Side-chain substitutions in a minibinder against a STAS-like domain

The surface that the binder covered, on a STAS-like domain-containing protein from Pseudomonadota, was a patchwork of loops and helices. It offered exposed backbone, a methionine, several tyrosines and a group of acidic side chains. The binder, a helical protein of 77 residues, lay against it with its first and third helices. All structures and outcomes described here were computed from predictions of the interface, and none was measured.

Target sequence: MNVGSISVTKQFSEYPAGRYRQDGKFSGEVFRDDLLAPSLKRHDVVEIDLDGAMGYGSSFLEEAFGGLVRKHHMDPKSLRKQLRFKSNDEPSLVDEIWVYIDDARA

Starting binder sequence: GVELAKEIYRVIRESAKAVKLGDFELAREYAEKAEELIAYFKEKFPGDKKADIVGFNHKQALKDVKREQRRAEAAAQ

The predicted pose of the binder on its target:
């Protein structure tokens, strides 16, 4: 089993912000396309550490994770097998992310 | 400041949850609460750049609310 790791604070930003690349380099689209999707394509499991950031807006989360389904055409059932989350700061984030993934419009 | 920023983000996300339930009045109420808390953040921590970051994410969330409301209104016709 090949396991990838992404720490948002260590590998992306303490201040994730915005939806699209045009909003800035720490946006949901940038996180999805530059870190998250490539890791999902290379690894059987990807562990995502959400702790330590200032916080997460709805637009960021929807684009980063809902966009896996909408833009990368990934299957929510497969993603449940592949994605693992650490969110001790805000445990509710994990359930919210799964709502975005399950509700995404392809 | 970080704890207030996290609270503002939670309120922003509650607005988005209300949109998913189709309750646009509640979504607007949470958006107004977020705006009030941002104003309070700026007053309490003048010059703190974190207010700008949170404010930007609030503006993006508002765009999402308006878009989803227009979609819901169009679907109801």

Each round applied substitutions to the working design, meaning the best binder found up to that point, and compared the result with it.

Round 1 made I53F+A61K in the binder's third helix. Ile53 had rested against the target's Tyr15 and Met54, while Ala61 only grazed target Ser58 and Ser59. The variant scored far below the working design. It could not be placed on the target with confidence, so its contacts were unknown. Both side chains had grown, and either may have crowded the interface.

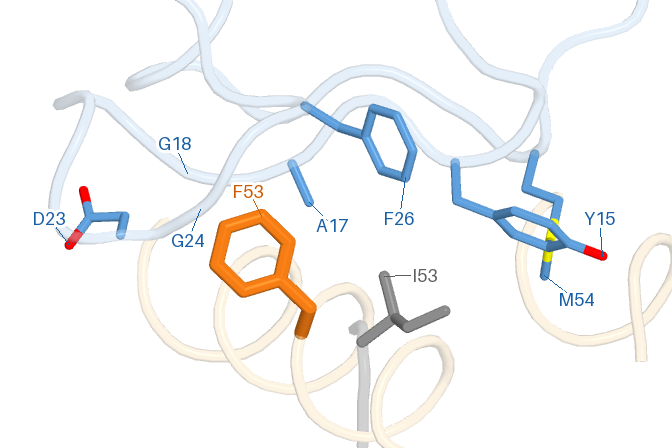
I53F, with the old side chain in gray, the new one in orange and target residues, including Tyr15, Phe26 and Met54, in blue. Each close-up shows one of several predicted models, with close polar atoms joined by dashes; the discussion ignores those that don't recur across predictions.

In round 2, R13T+N57G changed both contacting helices. Binder Arg13 had hydrogen-bonded to the target's Tyr56 backbone, lain against Ser58 and Leu93, and formed salt bridges with Glu90 and Glu96. Binder Asn57 had touched target Ala17 and bonded to the Gly18 backbone. Predicted binding was much weaker, and no reliable complex emerged. Threonine lacks arginine's reach and charge, and glycine tends to loosen a helix, so either could have been responsible.

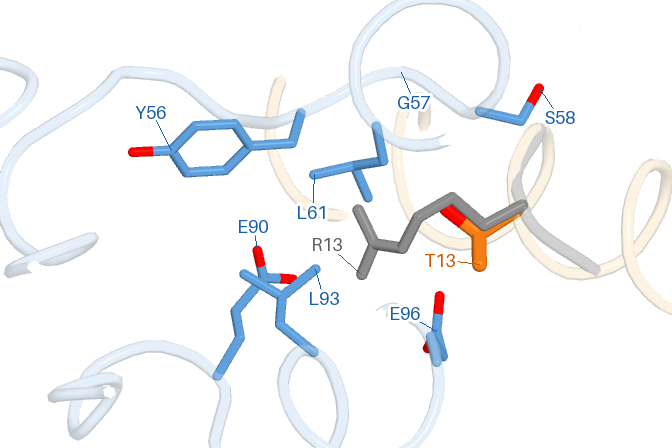
R13T, laid onto the earlier design's pose, near target Tyr56, Glu90 and Glu96.

Round 3 tried K20I+A61L. The binder's Lys20 had leaned on target Val99 and Tyr100 and paired with Asp103, and its Ala61 sat at the edge of target Ser58 and Ser59. This pair scored far lower, leaving the binder's position uncertain. Isoleucine cannot form a salt bridge, and leucine may have been too bulky beside the serines.

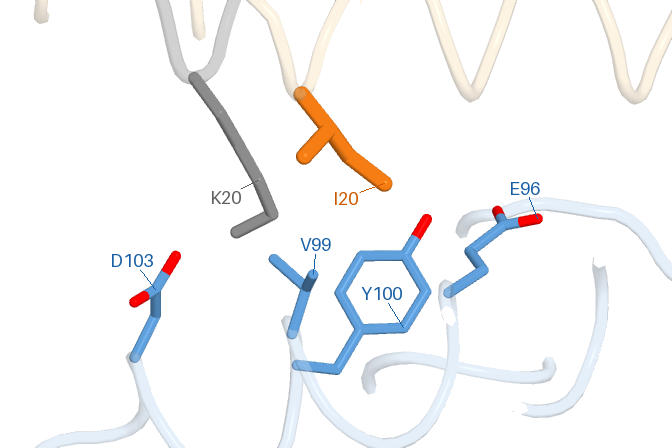
K20I beside target Val99, Tyr100 and Asp103.

Round 4 brought A61M+E68G. Binder Ala61 had only its light touch on the two target serines, and binder Glu68 had no lasting partner. Predicted binding weakened sharply. Met61 still just brushed the serines and Gly68 made no steady contact, so the contacts did not explain the loss. A glycine may have destabilized the third helix.

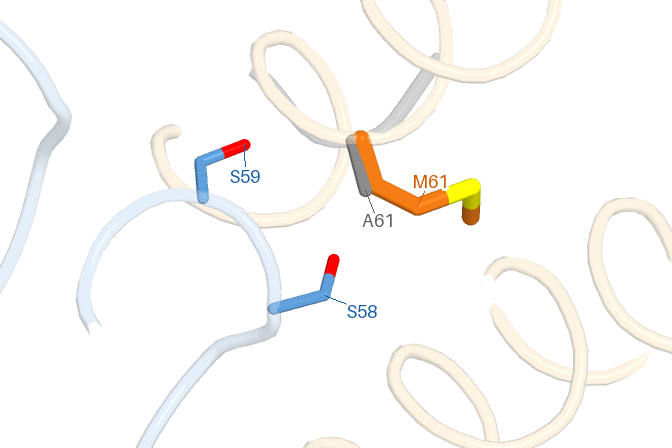
A61M next to target Ser58 and Ser59.

With R10Q+I53M, round 5 replaced binder Arg10, which had a salt bridge to target Glu90, and binder Ile53, which met target Tyr15 and Met54. The result scored far below the working design and gave no trustworthy arrangement. Glutamine removed a charge facing an acid, and flexible methionine may have fitted less well than branched isoleucine.

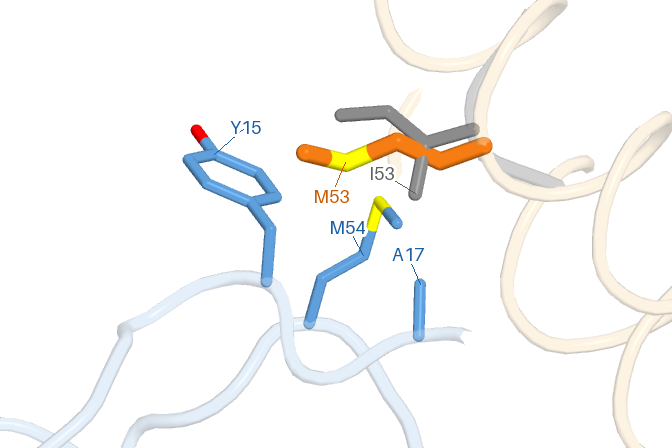
I53M among target Tyr15, Ala17 and Met54.

Round 6 tested A16L+R67M. Binder Ala16 had skimmed the target's Ser58 and Tyr100, and binder Arg67 lay near another positive charge, target Arg19. Predicted binding fell steeply, with no dependable model of the complex. Removing a repulsion would ordinarily help, which suggested that leucine lacked room at position 16, although it was not tested alone.

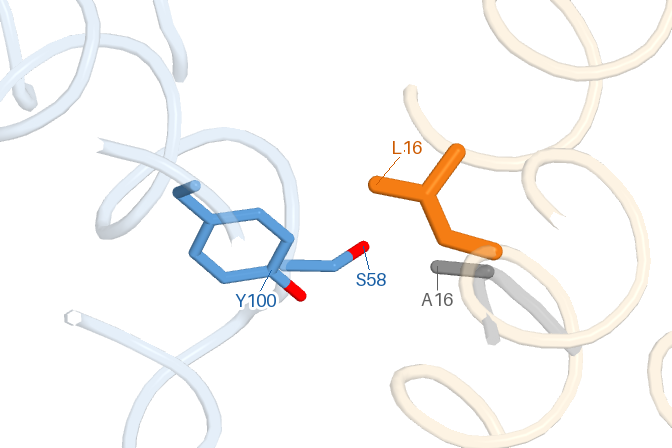
A16L with target Ser58 and Tyr100.

The substitutions in round 7 were K50F+D64Y. The binder's Lys50 had lain against target Met54, and its Asp64 had made a salt bridge to target Arg19 and a hydrogen bond to Ser59. The variant scored far lower and could not be positioned reliably. Tyrosine probably could not reproduce the short, charged contacts of aspartate, and either new ring may have been hard to accommodate.

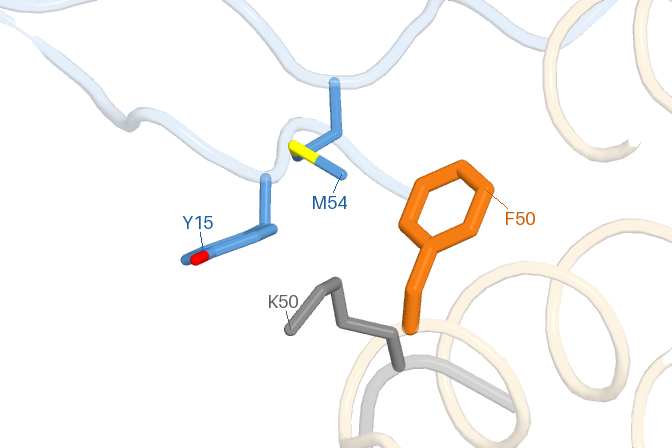
K50F near target Tyr15 and Met54.

Round 8 introduced F56E+Q60N. Binder Phe56 had covered target Gly18 and Asp23, and binder Gln60 had a backbone hydrogen bond with target Ser59. Predicted binding was weaker. Asn60 kept that bond, as a backbone contact can when the side chain changes, but Glu56 found no steady partner. The likely cost was lost ring packing, perhaps with repulsion from target Asp23.

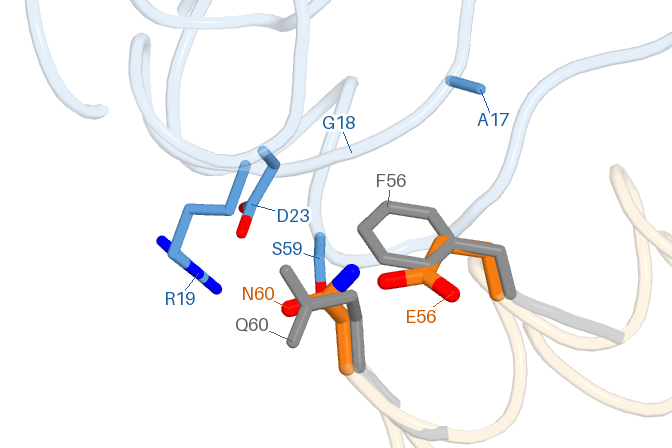
F56E+Q60N facing target Gly18, Asp23 and Ser59.

In round 9, R13L+A16G altered the first helix, where Arg13 had bonded to the target's Tyr56 backbone, Glu90 and Glu96, and Ala16 had lightly met target Ser58 and Tyr100. It scored far below the working design, and its placement was unresolved. Leucine's side chain offers neither hydrogen bonds nor charge, and glycine may have added to the damage by making the helix more flexible.

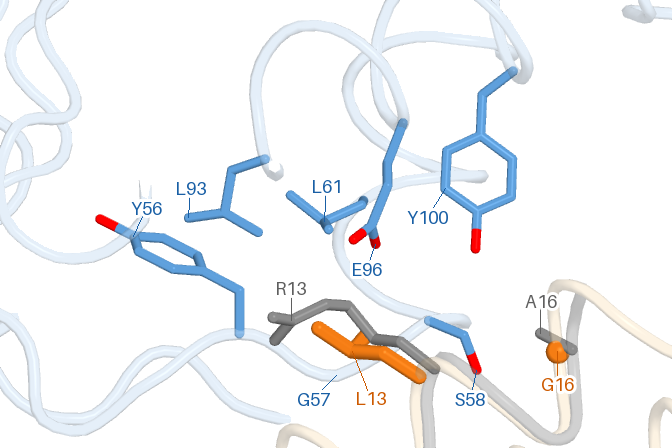
R13L+A16G, laid onto the earlier design's pose, with target Tyr56, Ser58, Glu96 and Tyr100.

Round 10 applied F56Q+Q60L to the binder ring that lay over target Gly18 and Asp23 and the glutamine that bonded to target Ser59. The variant scored below the working design. Gln56 now hydrogen-bonded to the target's Asp23 backbone, and Leu60 settled against target Gly18 and Asp23 without the Ser59 bond. The new contacts apparently did not repay those given up.

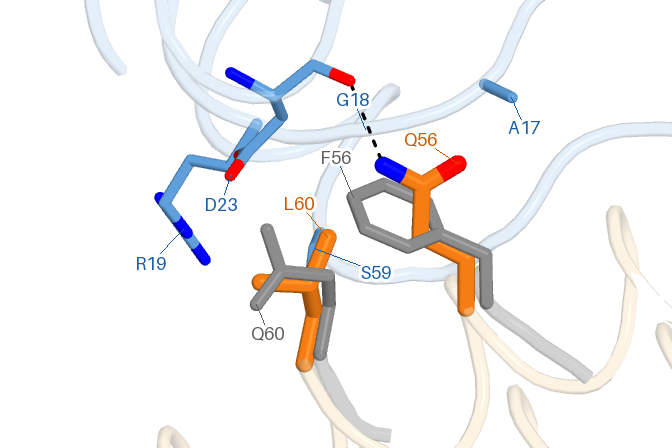
F56Q+Q60L alongside target Gly18, Asp23 and Ser59.

Round 11 combined K20L+A61L. Binder Lys20 had reached target Val99, Tyr100 and Asp103, while binder Ala61 scarcely met the target serines. Predicted binding came out weaker. Leu20 touched target Tyr100 and Asp103 but had no salt bridge, and Leu61 gained nothing. Binder Arg13 added packing against target Glu96, yet binder Lys6, Asn57 and Gln60 all lost hydrogen bonds. Such scattered changes suggested that the whole binder had shifted.

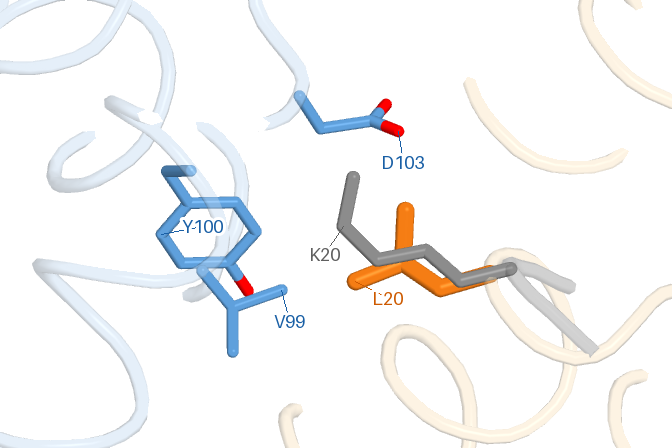
K20L by target Val99, Tyr100 and Asp103.

Round 12, still building on the starting sequence, made E7K+A51Y at two binder positions with no steady target contact. This variant scored above the working design and replaced it. Neither new side chain engaged the target steadily, but binder Asn57 gained a hydrogen bond to the target's Pro16 backbone, and binder Ala61 gained a backbone hydrogen bond with target Ser59. The benefit seemed indirect, perhaps from a small change in seating or a more positive first helix near the target's acids.

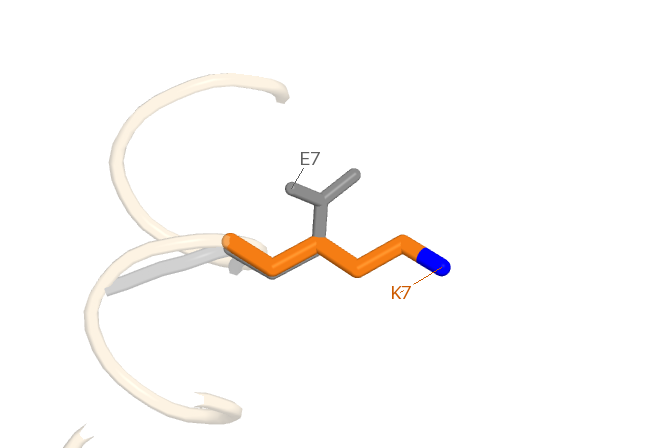
E7K on the binder, with no target residue close enough to be drawn.

Round 13 added R13K+A31E. Binder Arg13 had contacted the target's Tyr56 backbone, Ser58, Leu93, Glu90 and Glu96, whereas Ala31, in the binder's second helix, had no regular contact. Predicted binding was stronger, and both substitutions were carried forward. Lys13 kept the bond to target Tyr56 and the Glu96 salt bridge and lay against Gly57 and Glu96, but no longer paired with Glu90. Binder Glu31 stayed out of the interface. Target Met54 exchanged packing with binder Lys6 and Tyr9 for packing with Val2 and Tyr51, and Lys6 lost its bond to target Ala53. Lysine seemed to preserve the essential chemistry, though the gain could not be assigned to either substitution.

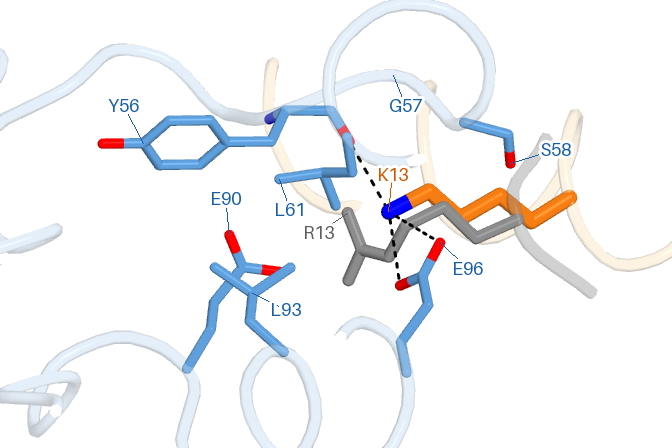
R13K amid target Tyr56, Gly57, Glu90 and Glu96.

In round 14, V54W+N57Y replaced binder Val54, which sat against target Met54, and binder Asn57, which sat against target Ala17. The variant scored far lower, with no credible placement. Two large rings probably did not fit where compact side chains had already reached the target's loops.

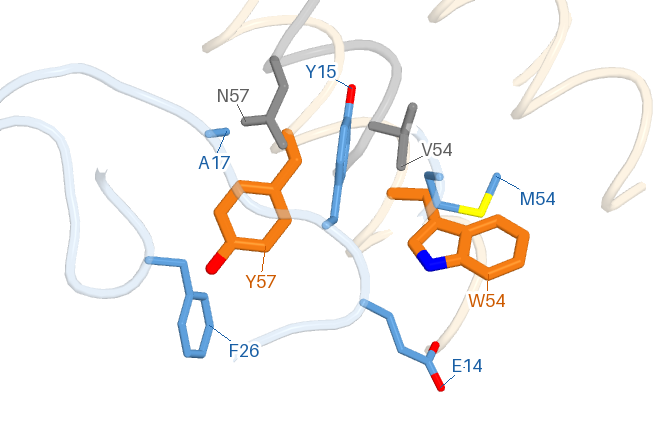
V54W+N57Y near target Tyr15, Ala17 and Met54.

Round 15 made Y51L+D64N. By then binder Tyr51 rested on target Met54, and binder Asp64 only brushed target Ser59. Predicted binding was far weaker, and the model did not settle on a reliable complex. Leucine may have lacked the ring's reach, or the aspartate's charge may have mattered more than its slight contact implied.

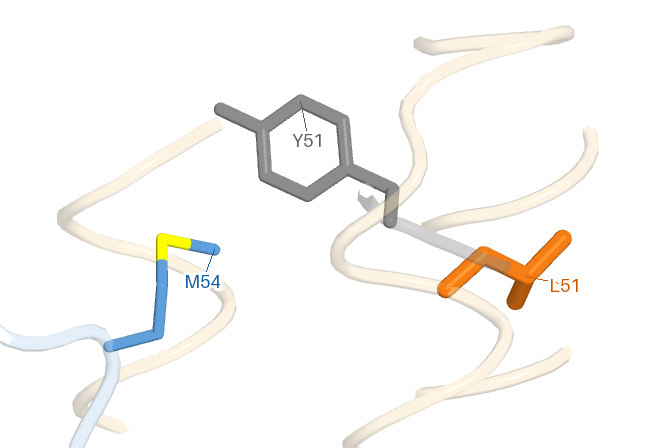
Y51L, laid onto the earlier design's pose, beside target Met54.

Round 16 shortened two side chains through K13N+I53A. Binder Lys13 had engaged the target's Tyr56 backbone, Gly57 and Glu96, and binder Ile53 had pressed on target Tyr15. The pair scored far below the working design, and its contacts could not be read with confidence. Uncharged asparagine was probably too short to stand in for lysine, and alanine may have left a gap.

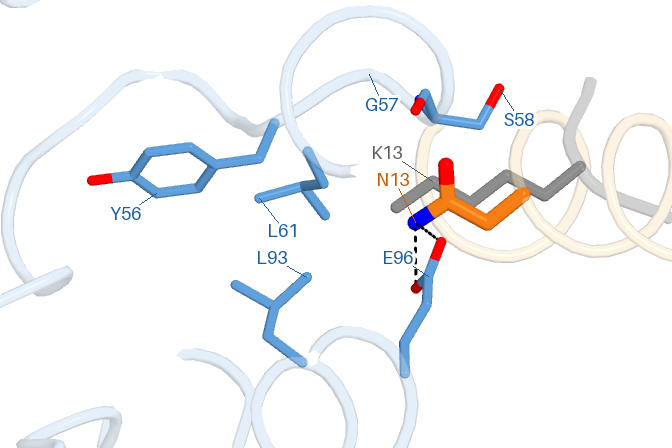
K13N with target Tyr56, Gly57 and Glu96.

Round 17 tried R10Y+K13Y. Binder Arg10 had paired with target Glu90, and binder Lys13 with target Glu96 and the Tyr56 backbone. Predicted binding dropped greatly. Tyr10 merely grazed target Ser92, and Tyr13 lay against target Glu96. Both salt bridges and the backbone hydrogen bond were gone, suggesting that aromatic bulk could not replace positive charge on this acidic patch.

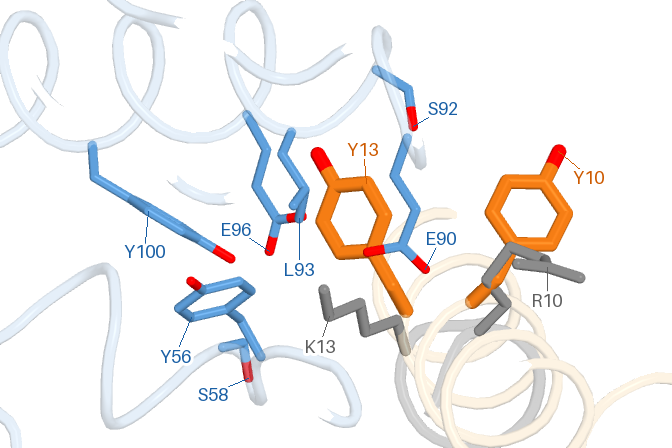
R10Y+K13Y opposite target Tyr56, Glu90, Ser92 and Glu96.

Round 18 made V11T+K13R. Binder Val11 had no lasting target contact, while binder Lys13 met the target's Tyr56 backbone, Gly57 and Glu96. The variant scored above the working design and took its place. Arg13 kept those contacts and recovered target Ser58 and the Glu90 salt bridge, while Thr11 remained outside the interface. Binder Lys6 gained packing with target Asp89, and binder Tyr9 with target Met54, although binder Glu14 came near the like charge of target Glu96. Arginine's broad charged group can serve two acids at once, which may have helped. Yet the opposite exchange had also been part of a gain, so the accompanying substitutions may have mattered as much.

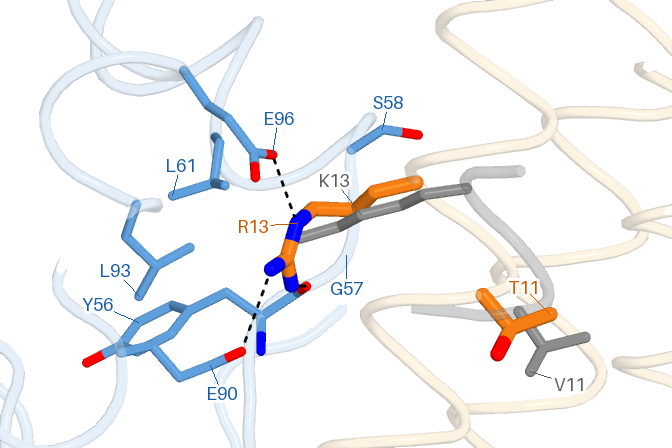
V11T+K13R with target Tyr56, Ser58, Glu90 and Glu96.

The round 18 design was the best overall. It carried E7K+V11T+A31E+A51Y, with position 13 back at arginine, and scored far above the start with a confidently predicted interface. All four lasting substitutions fell at positions that initially had no steady contact with the target.

Final binder sequence: GVELAKKIYRTIRESAKAVKLGDFELAREYEEKAEELIAYFKEKFPGDKKYDIVGFNHKQALKDVKREQRRAEAAAQ

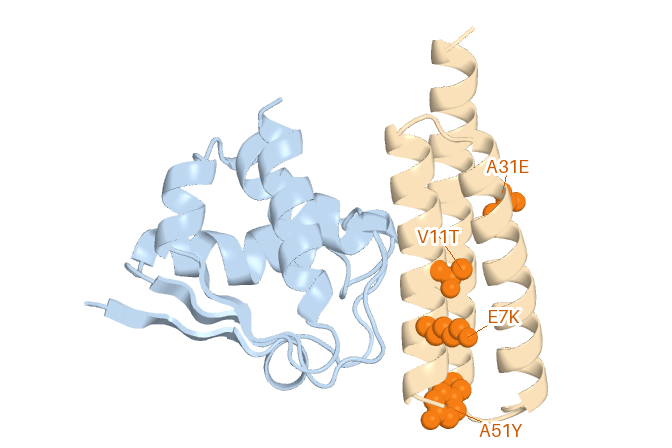
The whole final complex, with the target in pale blue, the binder in pale orange and side chains that differ from the start as orange spheres.

Against this target, the predictions favored a first helix lined with long, positive side chains: binder Lys6 toward target Asp89, Arg10 toward Glu90, Arg13 toward Glu90 and Glu96, Lys17 toward Glu96, and Lys20 toward Asp103. Position 13 did well only with arginine or lysine, both of which also bonded to the target's Tyr56 backbone. Next to this charged strip, binder Tyr9 lay along the target loop from Met54 to Gly57, and binder Val2, Lys50, Tyr51, Ile53 and Val54 supplied largely nonpolar packing around target Tyr15 and Met54. Farther along the third helix the favored design was polar, with binder Asn57 on target Ala17, Asp64 at target Ser59 and Glu68 paired with target Arg19.

The predictions disfavored variants that removed positive charge at binder positions 10, 13 or 20, enlarged Ala16 or Ala61, put large rings at 54 and 57, or introduced glycine into a helix. Variants replacing binder Ile53, Asp64, or Phe56 together with Gln60 also lost ground. Because every substitution came with a partner, these position-by-position preferences remained inferences. Overall, the predictions favored keeping the chemistry of the established contacts and varying the positions around them.